The target is a DUF86 domain-containing protein from Chloroflexota.

Target sequence: MSRDLQMFLDNMRDGCHKIIRYTQGMSRQEFFSNALVYDATLRNIEIIGEAAKHIPDSIHTQLPKIEWRKIVGLRDVVIHAYFGLDDNIIWDVVKNKIPEPLTQIEEIGNINDSSKQ

Starting binder: ESRRERLEREAREFIRQLARRNRRLARRARRLFRRAVRQGNEQAIRLLLGALATQIFLYEWYIEDGDGDDDDEDRVVARFERKADAIEAFLRAN

Structure prediction before any mutation:
């Protein structure tokens, strides 16, 4: 795995971890009422989406549960339209779409480590 | 190059992406874009970029996974048309 590819996967993993940590235990109302957590979450969605743009298709097929187009598209919305973001979509991402990419990325890291021993 | 040139290039790319999903909406977006460029109205271009990015994302989120129904697409289209109406009104005020 190239250093650039590992860096992009690490950025996605770290971004997912941060979002989970920032939002753990929060209700929907608490999340949208906390400007600091909300803004930090959007920044990490942006980081995850930028990294996802650089991940080659061969990795996408190894991580089929990750919705790559949606992640990249959400980054574009955050950049160009964050005042008009759909709260239901943002909340769904935070609660339901972040744990799955993290699990998938960690599995591929474990596979690579085993094969290199 | 300039910030405006980057915004214009990005808007053209998003319009191409929208055209692959809904040619009628893309034609409307293109008309608004040309009017904004003619006026030198950078803010209208920014508003249009936001509407385009959101519309493409909503198509991907609700429609293209195969789980959306006709009512989902109608809502997604109506959302864009309301934004386009607002951008058009903004352009007329300038």
């Amino acid at each position: 795995m190239s250093r650039d590819l590992q860096m992009f996967l690490d950025n996605m993993r770290d971004g997912c971890h941060k979002i989970i940590r920032y939002t753990q235990g929060m209700s929907r109302q608490e999340f949208f009422s906390n400007a600091l957590v909300y803004d930090a979450t959007l920044r990490n969605i942006e980081i995850i989406g930028e990294a996802a743009k650089h991940i080659p298709d061969s990795i996408h097929t190894q991580l089929p549960k990750i919705e790559w187009r949606k992640i990249v598209g959400l980054r574009d919305v955050v950049i160009h339209a964050y005042f008009g973001l759909d709260d239901n979509i943002i909340w769904d991402v935070v609660k339901n779409k972040i744990p799955e990419p993290l699990t998938q990325i960690e599995e591929i890291g474990n596979i690579n480590d085993s094969s290199k021993q | 190059e300039s910030r405006r040139e980057r915004l214009e290039r990005e808007a053209r790319e998003f319009i191409r992406q929208l055209a692959r999903r809904n040619r009628r909406l893309a034609r409307r977006a293109r008309r608004l874009f040309r009017r904004a460029v003619r006026q030198g109205n950078e803010q209208a271009i920014r508003l249009l970029l936001g509407a385009l990015a959101t519309q493409i994302f909503l198509y991907e989120w609700y429609i293209e996974d195969g789980d959306g129904d006709d009512d989902d697409e109608d809502r997604v289209v109506a959302r864009f048309e309301r934004k386009a109406d607002a951008i058009e009104a903004f352009l007329r005020a300038n």

All structures and changes in binding described here are predictions, and none has been measured.

The first mutant combines F to S at position 57 with W to H at position 61, and is predicted to bind far more weakly than the starting design. In helix 3 of that parent, F57 lies against the target's G73, L74, V77 and I89, and W61 covers K70, I89, V93 and K97. The mutant cannot be placed reliably on the target. Smaller, more polar side chains probably leave this largely hydrophobic surface uncovered, though the blame cannot be divided between them.

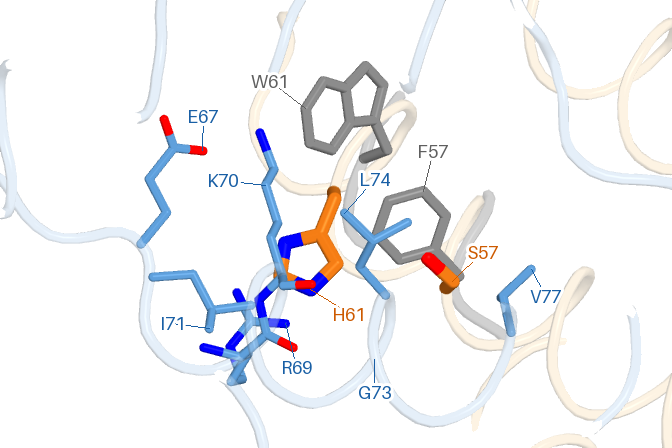
F57S and W61H laid onto the parent's pose near target K70, G73, L74 and V77, with old side chains gray, new ones orange and target residues blue. Throughout, dashed lines are the polar contacts of just the one model drawn; the discussion ignores those that don't recur across predictions.

With T to R at position 54, predicted binding is essentially unchanged. This helix 3 threonine only grazes the target's V77 and A81, whereas arginine reaches G84 and hydrogen bonds to its backbone. The bond may just offset the cost of ordering a long side chain, and the parent stays.

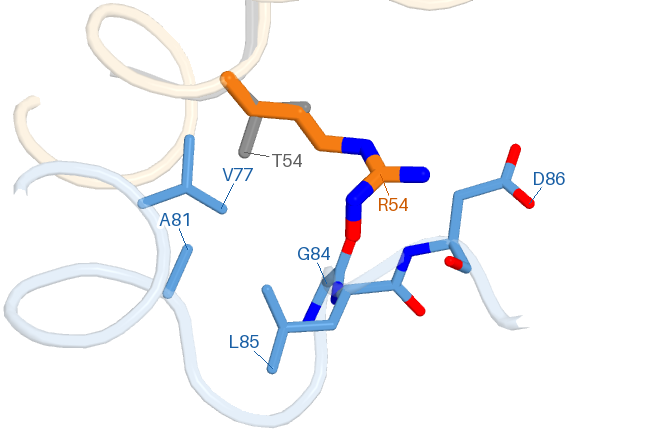
T54R with target V77, A81 and G84.

Substituting F to H at position 14 makes the modelled interaction weaker. From helix 1, the parent's F14 rests against D76 and H80 of the target. Histidine keeps a ring but offers less nonpolar surface, a plausible cause, although the mutant's placement is too uncertain to show it.

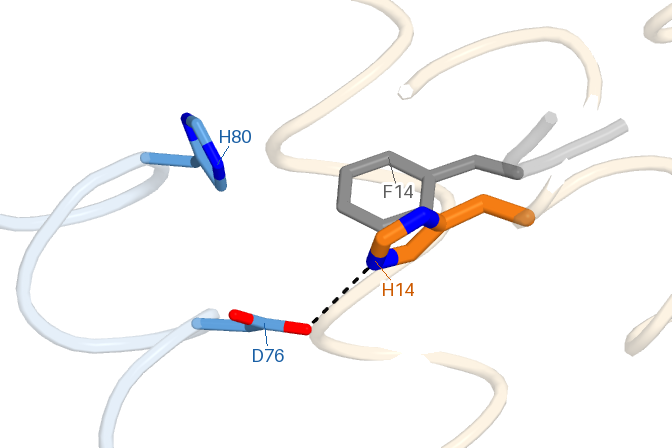
F14H beside target D76 and H80.

A mutant carrying R to L at position 46 and E to D at position 64 is predicted to bind much more weakly. Both sit in helix 3, where R46 only brushes the target's H80 and E64 has no consistent partner. The mutant has no dependable placement, and these sparse contacts do not explain the loss.

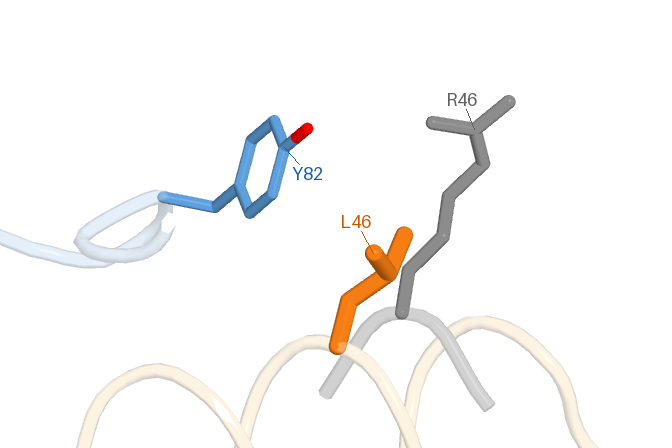
R46L near target Y82.

Changing E to A at position 60 makes the modelled interaction stronger. The glutamate, in helix 3, forms a salt bridge with the target's R69, while alanine makes only faint contact with R69 and K70. An exposed salt bridge can be worth little once both charges give up water, and this spot may prefer a nonpolar group. The mutant becomes the parent.

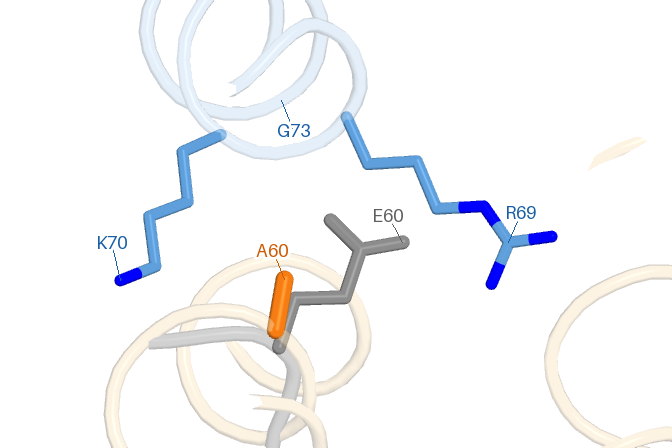
E60A with target R69, K70 and G73.

Together, R to S at position 21 and E to D at position 64 give a mutant predicted to bind more tightly. R21, in helix 1, holds a positive charge near the target's R69, and serine removes it while keeping a slight contact. In this parent E64 forms a salt bridge with R69, which aspartate preserves. Relief of repulsion is a reasonable explanation, but neither substitution is tested alone. Both are carried forward.

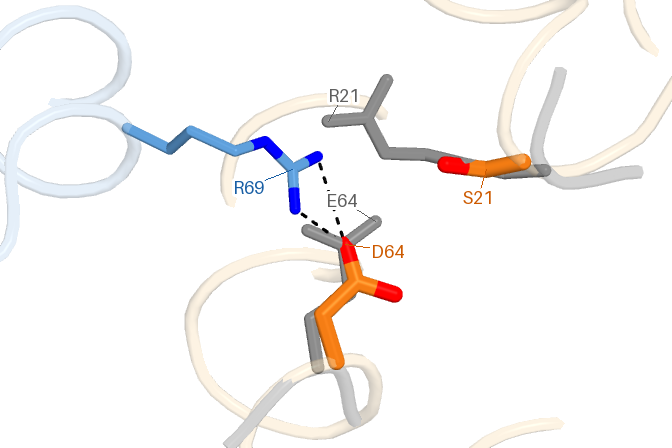
R21S and E64D around target R69.

For L to A at position 49, the prediction is weaker binding. Leucine in helix 3 leans on the target's H80, which alanine scarcely reaches, and the binder's A53 loses its contact with H80 too. The histidine appears to need a substantial nonpolar neighbour, and L49 stays.

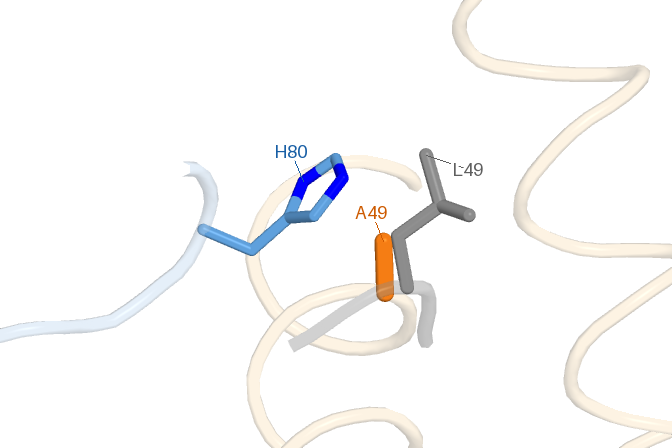
L49A next to target H80.

The modelled interaction gets stronger with A to L at position 60. The parent's alanine now sits against the target's R69, and leucine extends across both R69 and K70, probably using the hydrocarbon stretches of their side chains. Elsewhere, the binder's E10 settles against H80, Y62 meets I89, and R79 in helix 4 hydrogen bonds to the G84 backbone, although A53 loses contact with H80. This mutant is the new parent.

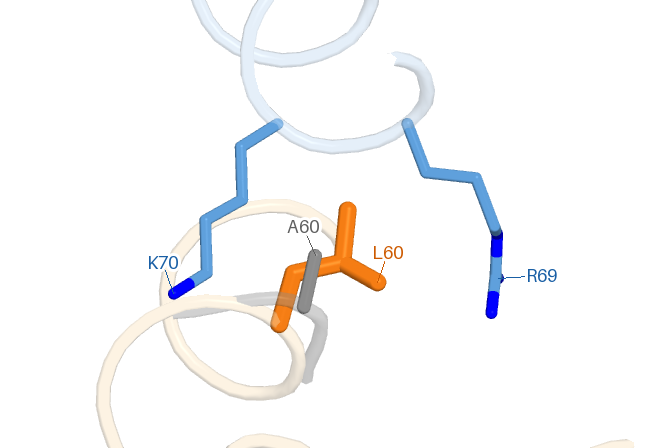
A60L with target R69 and K70.

The mutant with L to F at position 58 is predicted to bind more weakly. L58, in helix 3, just skims the target's L85 and I89, and phenylalanine finds no stable contact. The binder also loses F57's contact with K70 and R79's bond to G84, suggesting that the ring disturbs the fit nearby.

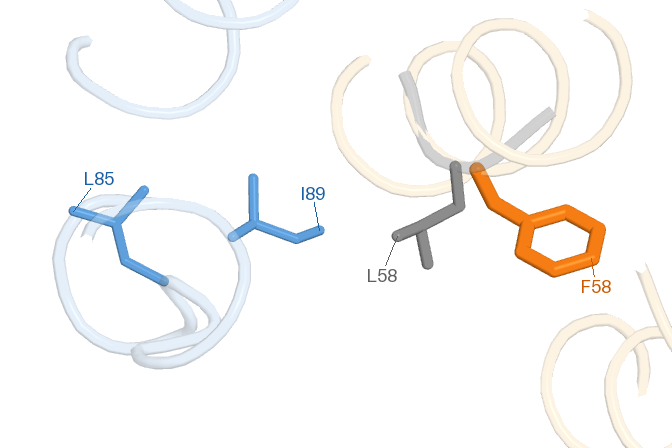
L58F near target L85 and I89.

Going from L to Y at position 60 weakens the modelled interaction. Tyrosine keeps the contact with the target's R69 but gives up K70. A rigid ring may follow these side chains less well than leucine, which is retained.

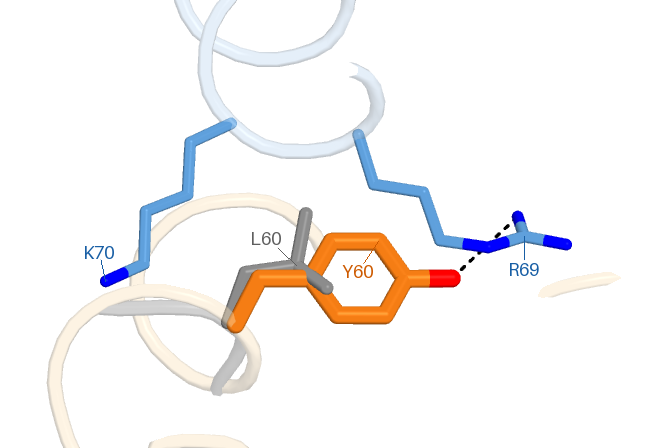
L60Y beside target R69 and K70.

With F to Y at position 57, the binder is predicted to bind far more weakly. F57 nestles among the target's K70, G73, L74, V77, L85 and I89. Tyrosine keeps V77 and I89 but moves toward V93 and D92, hydrogen bonding to the latter, and the whole binder shifts. Its Y62 also bonds to D92, while A53 leaves D76. The likely cause is that the original hydrophobic site cannot accommodate a hydroxyl, and the new bonds do not compensate.

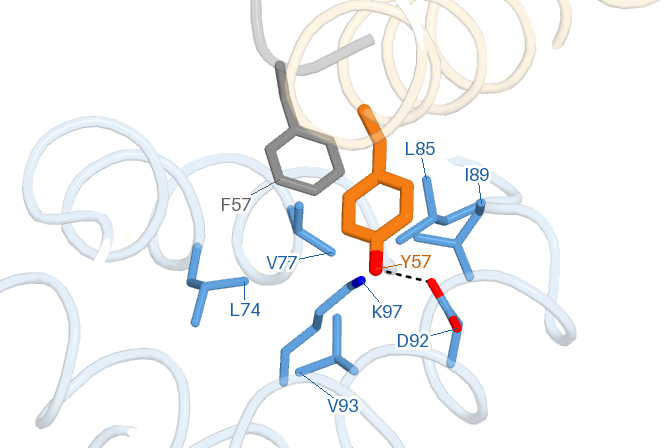
F57Y with target V77, I89, D92 and V93.

Substituting D to I at position 65 leaves the modelled interaction much weaker. This loop aspartate forms a salt bridge with the target's K70, despite lying near the similarly charged E67. Isoleucine still touches K70 but cannot pair with its charge. The bridge seems to outweigh the repulsion, though a branched side chain could also strain the loop.

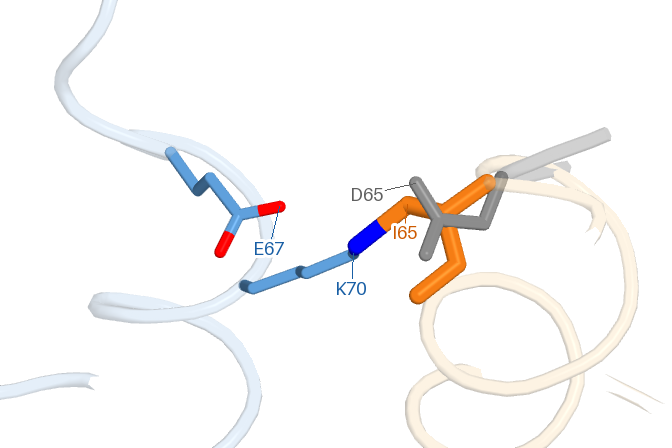
D65I between target E67 and K70.

Pairing E to L at position 10 with L to M at position 58 yields far weaker predicted binding. E10, in helix 1, lies along the target's H80 and hydrogen bonds to it, whereas leucine hardly makes contact. Methionine does reach the target's I89, but the binder's R79 loses its bond to G84. The missing bond to H80 is a plausible cause, although the substitutions cannot be separated.

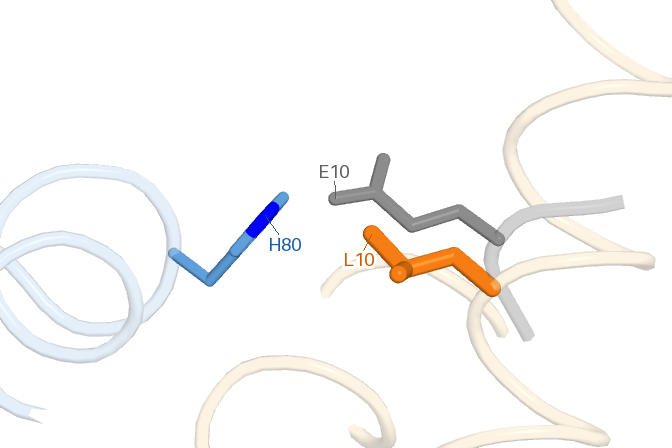
E10L beside target H80.

The combination of L to F at position 60 and D to E at position 65 is predicted to bind much more weakly. It puts a ring where leucine spans the target's R69 and K70, and lengthens the acid paired with K70. No trustworthy placement emerges, so either substitution, or both, could be responsible.

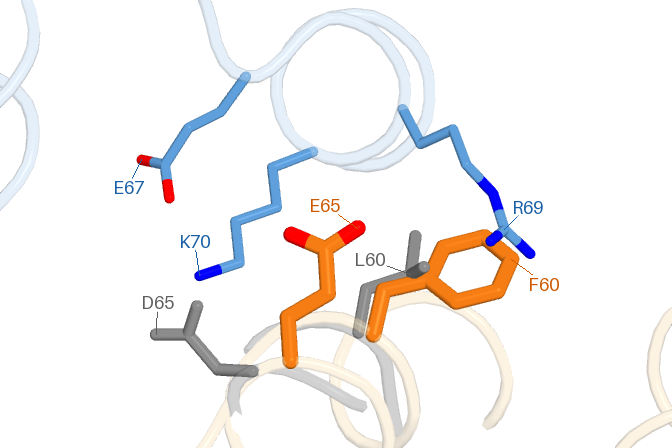
L60F and D65E with target E67, R69 and K70.

With F to K at position 14, the modelled interaction gets weaker. Lysine stays against the target's D76 and adds a salt bridge to it, but abandons H80. As with histidine here, a more polar side chain seems a poor exchange for phenylalanine's broad nonpolar face.

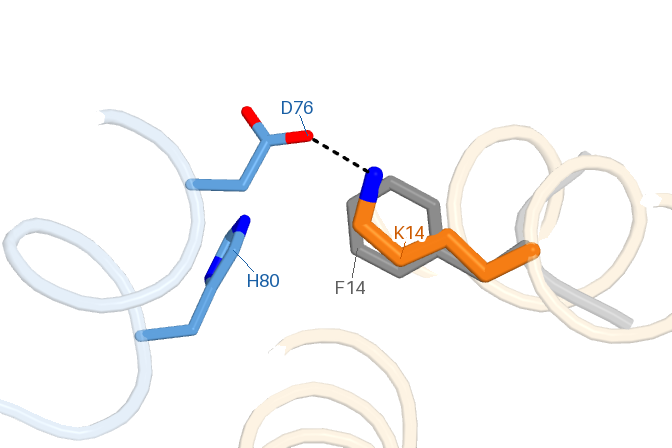
F14K with target D76 and H80.

The mutant with L to W at position 60 is predicted to bind far more weakly. Tryptophan retains the target's R69 and K70 and also reaches G73, so lost contacts do not explain the result. Crowding is possible, and would fit the outcome with tyrosine. The parent stays.

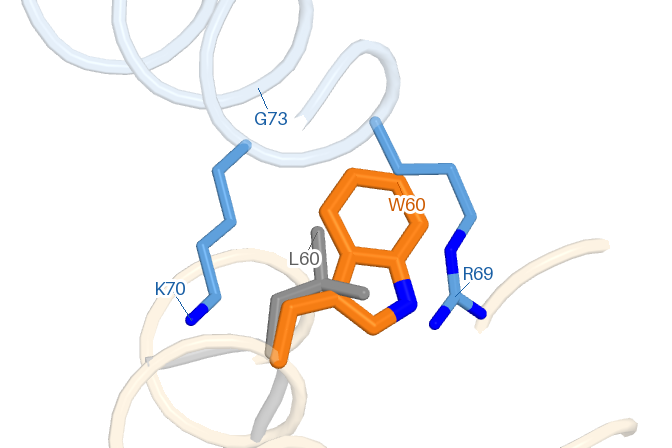
L60W with target R69, K70 and G73.

The best design carries R to S at position 21, E to L at position 60 (by way of alanine) and E to D at position 64. It is predicted to bind far more tightly than the starting design, and its interface is modelled with confidence.

Final binder: ESRRERLEREAREFIRQLARSNRRLARRARRLFRRAVRQGNEQAIRLLLGALATQIFLYLWYIDDGDGDDDDEDRVVARFERKADAIEAFLRAN

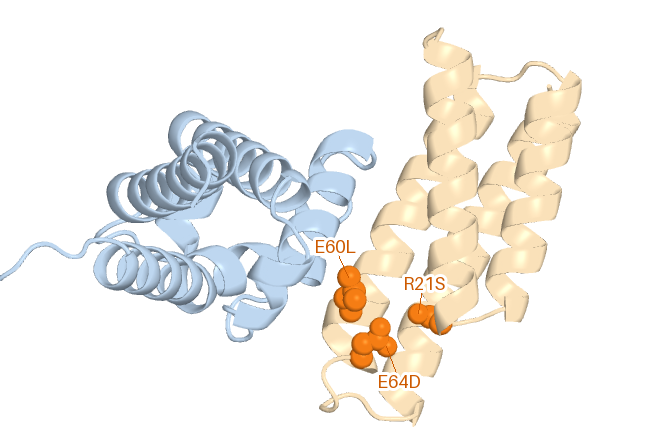
The final complex, with the target pale blue, the binder pale orange and side chains that differ from the start as orange spheres.

The predictions favor a binder whose helix 3 covers the target's hydrophobic surface around L74, V77, L85, I89 and V93. Position 57 suits phenylalanine, and even an added hydroxyl is costly. The binder's W61 and Y62 extend this coverage, though neither is tested alone. Around the target's H80, the preferred arrangement is phenylalanine at binder position 14, leucine at 49 and, less certainly, a hydrogen-bonding glutamate at 10.

Against the target's R69 and K70, the predictions favor a medium-sized aliphatic side chain at position 60, where leucine beats alanine and alanine beats glutamate. Aspartate at 65 supplies a partner for K70, while serine at 21 and aspartate at 64 are supported only as a pair. The changes to avoid are large rings at 58 or 60, polar replacements at 14 or 57, trimming L49, and a hydrophobic residue at 65. On this target, a new hydrogen bond or salt bridge does not improve predicted binding when it costs well-fitted nonpolar contact.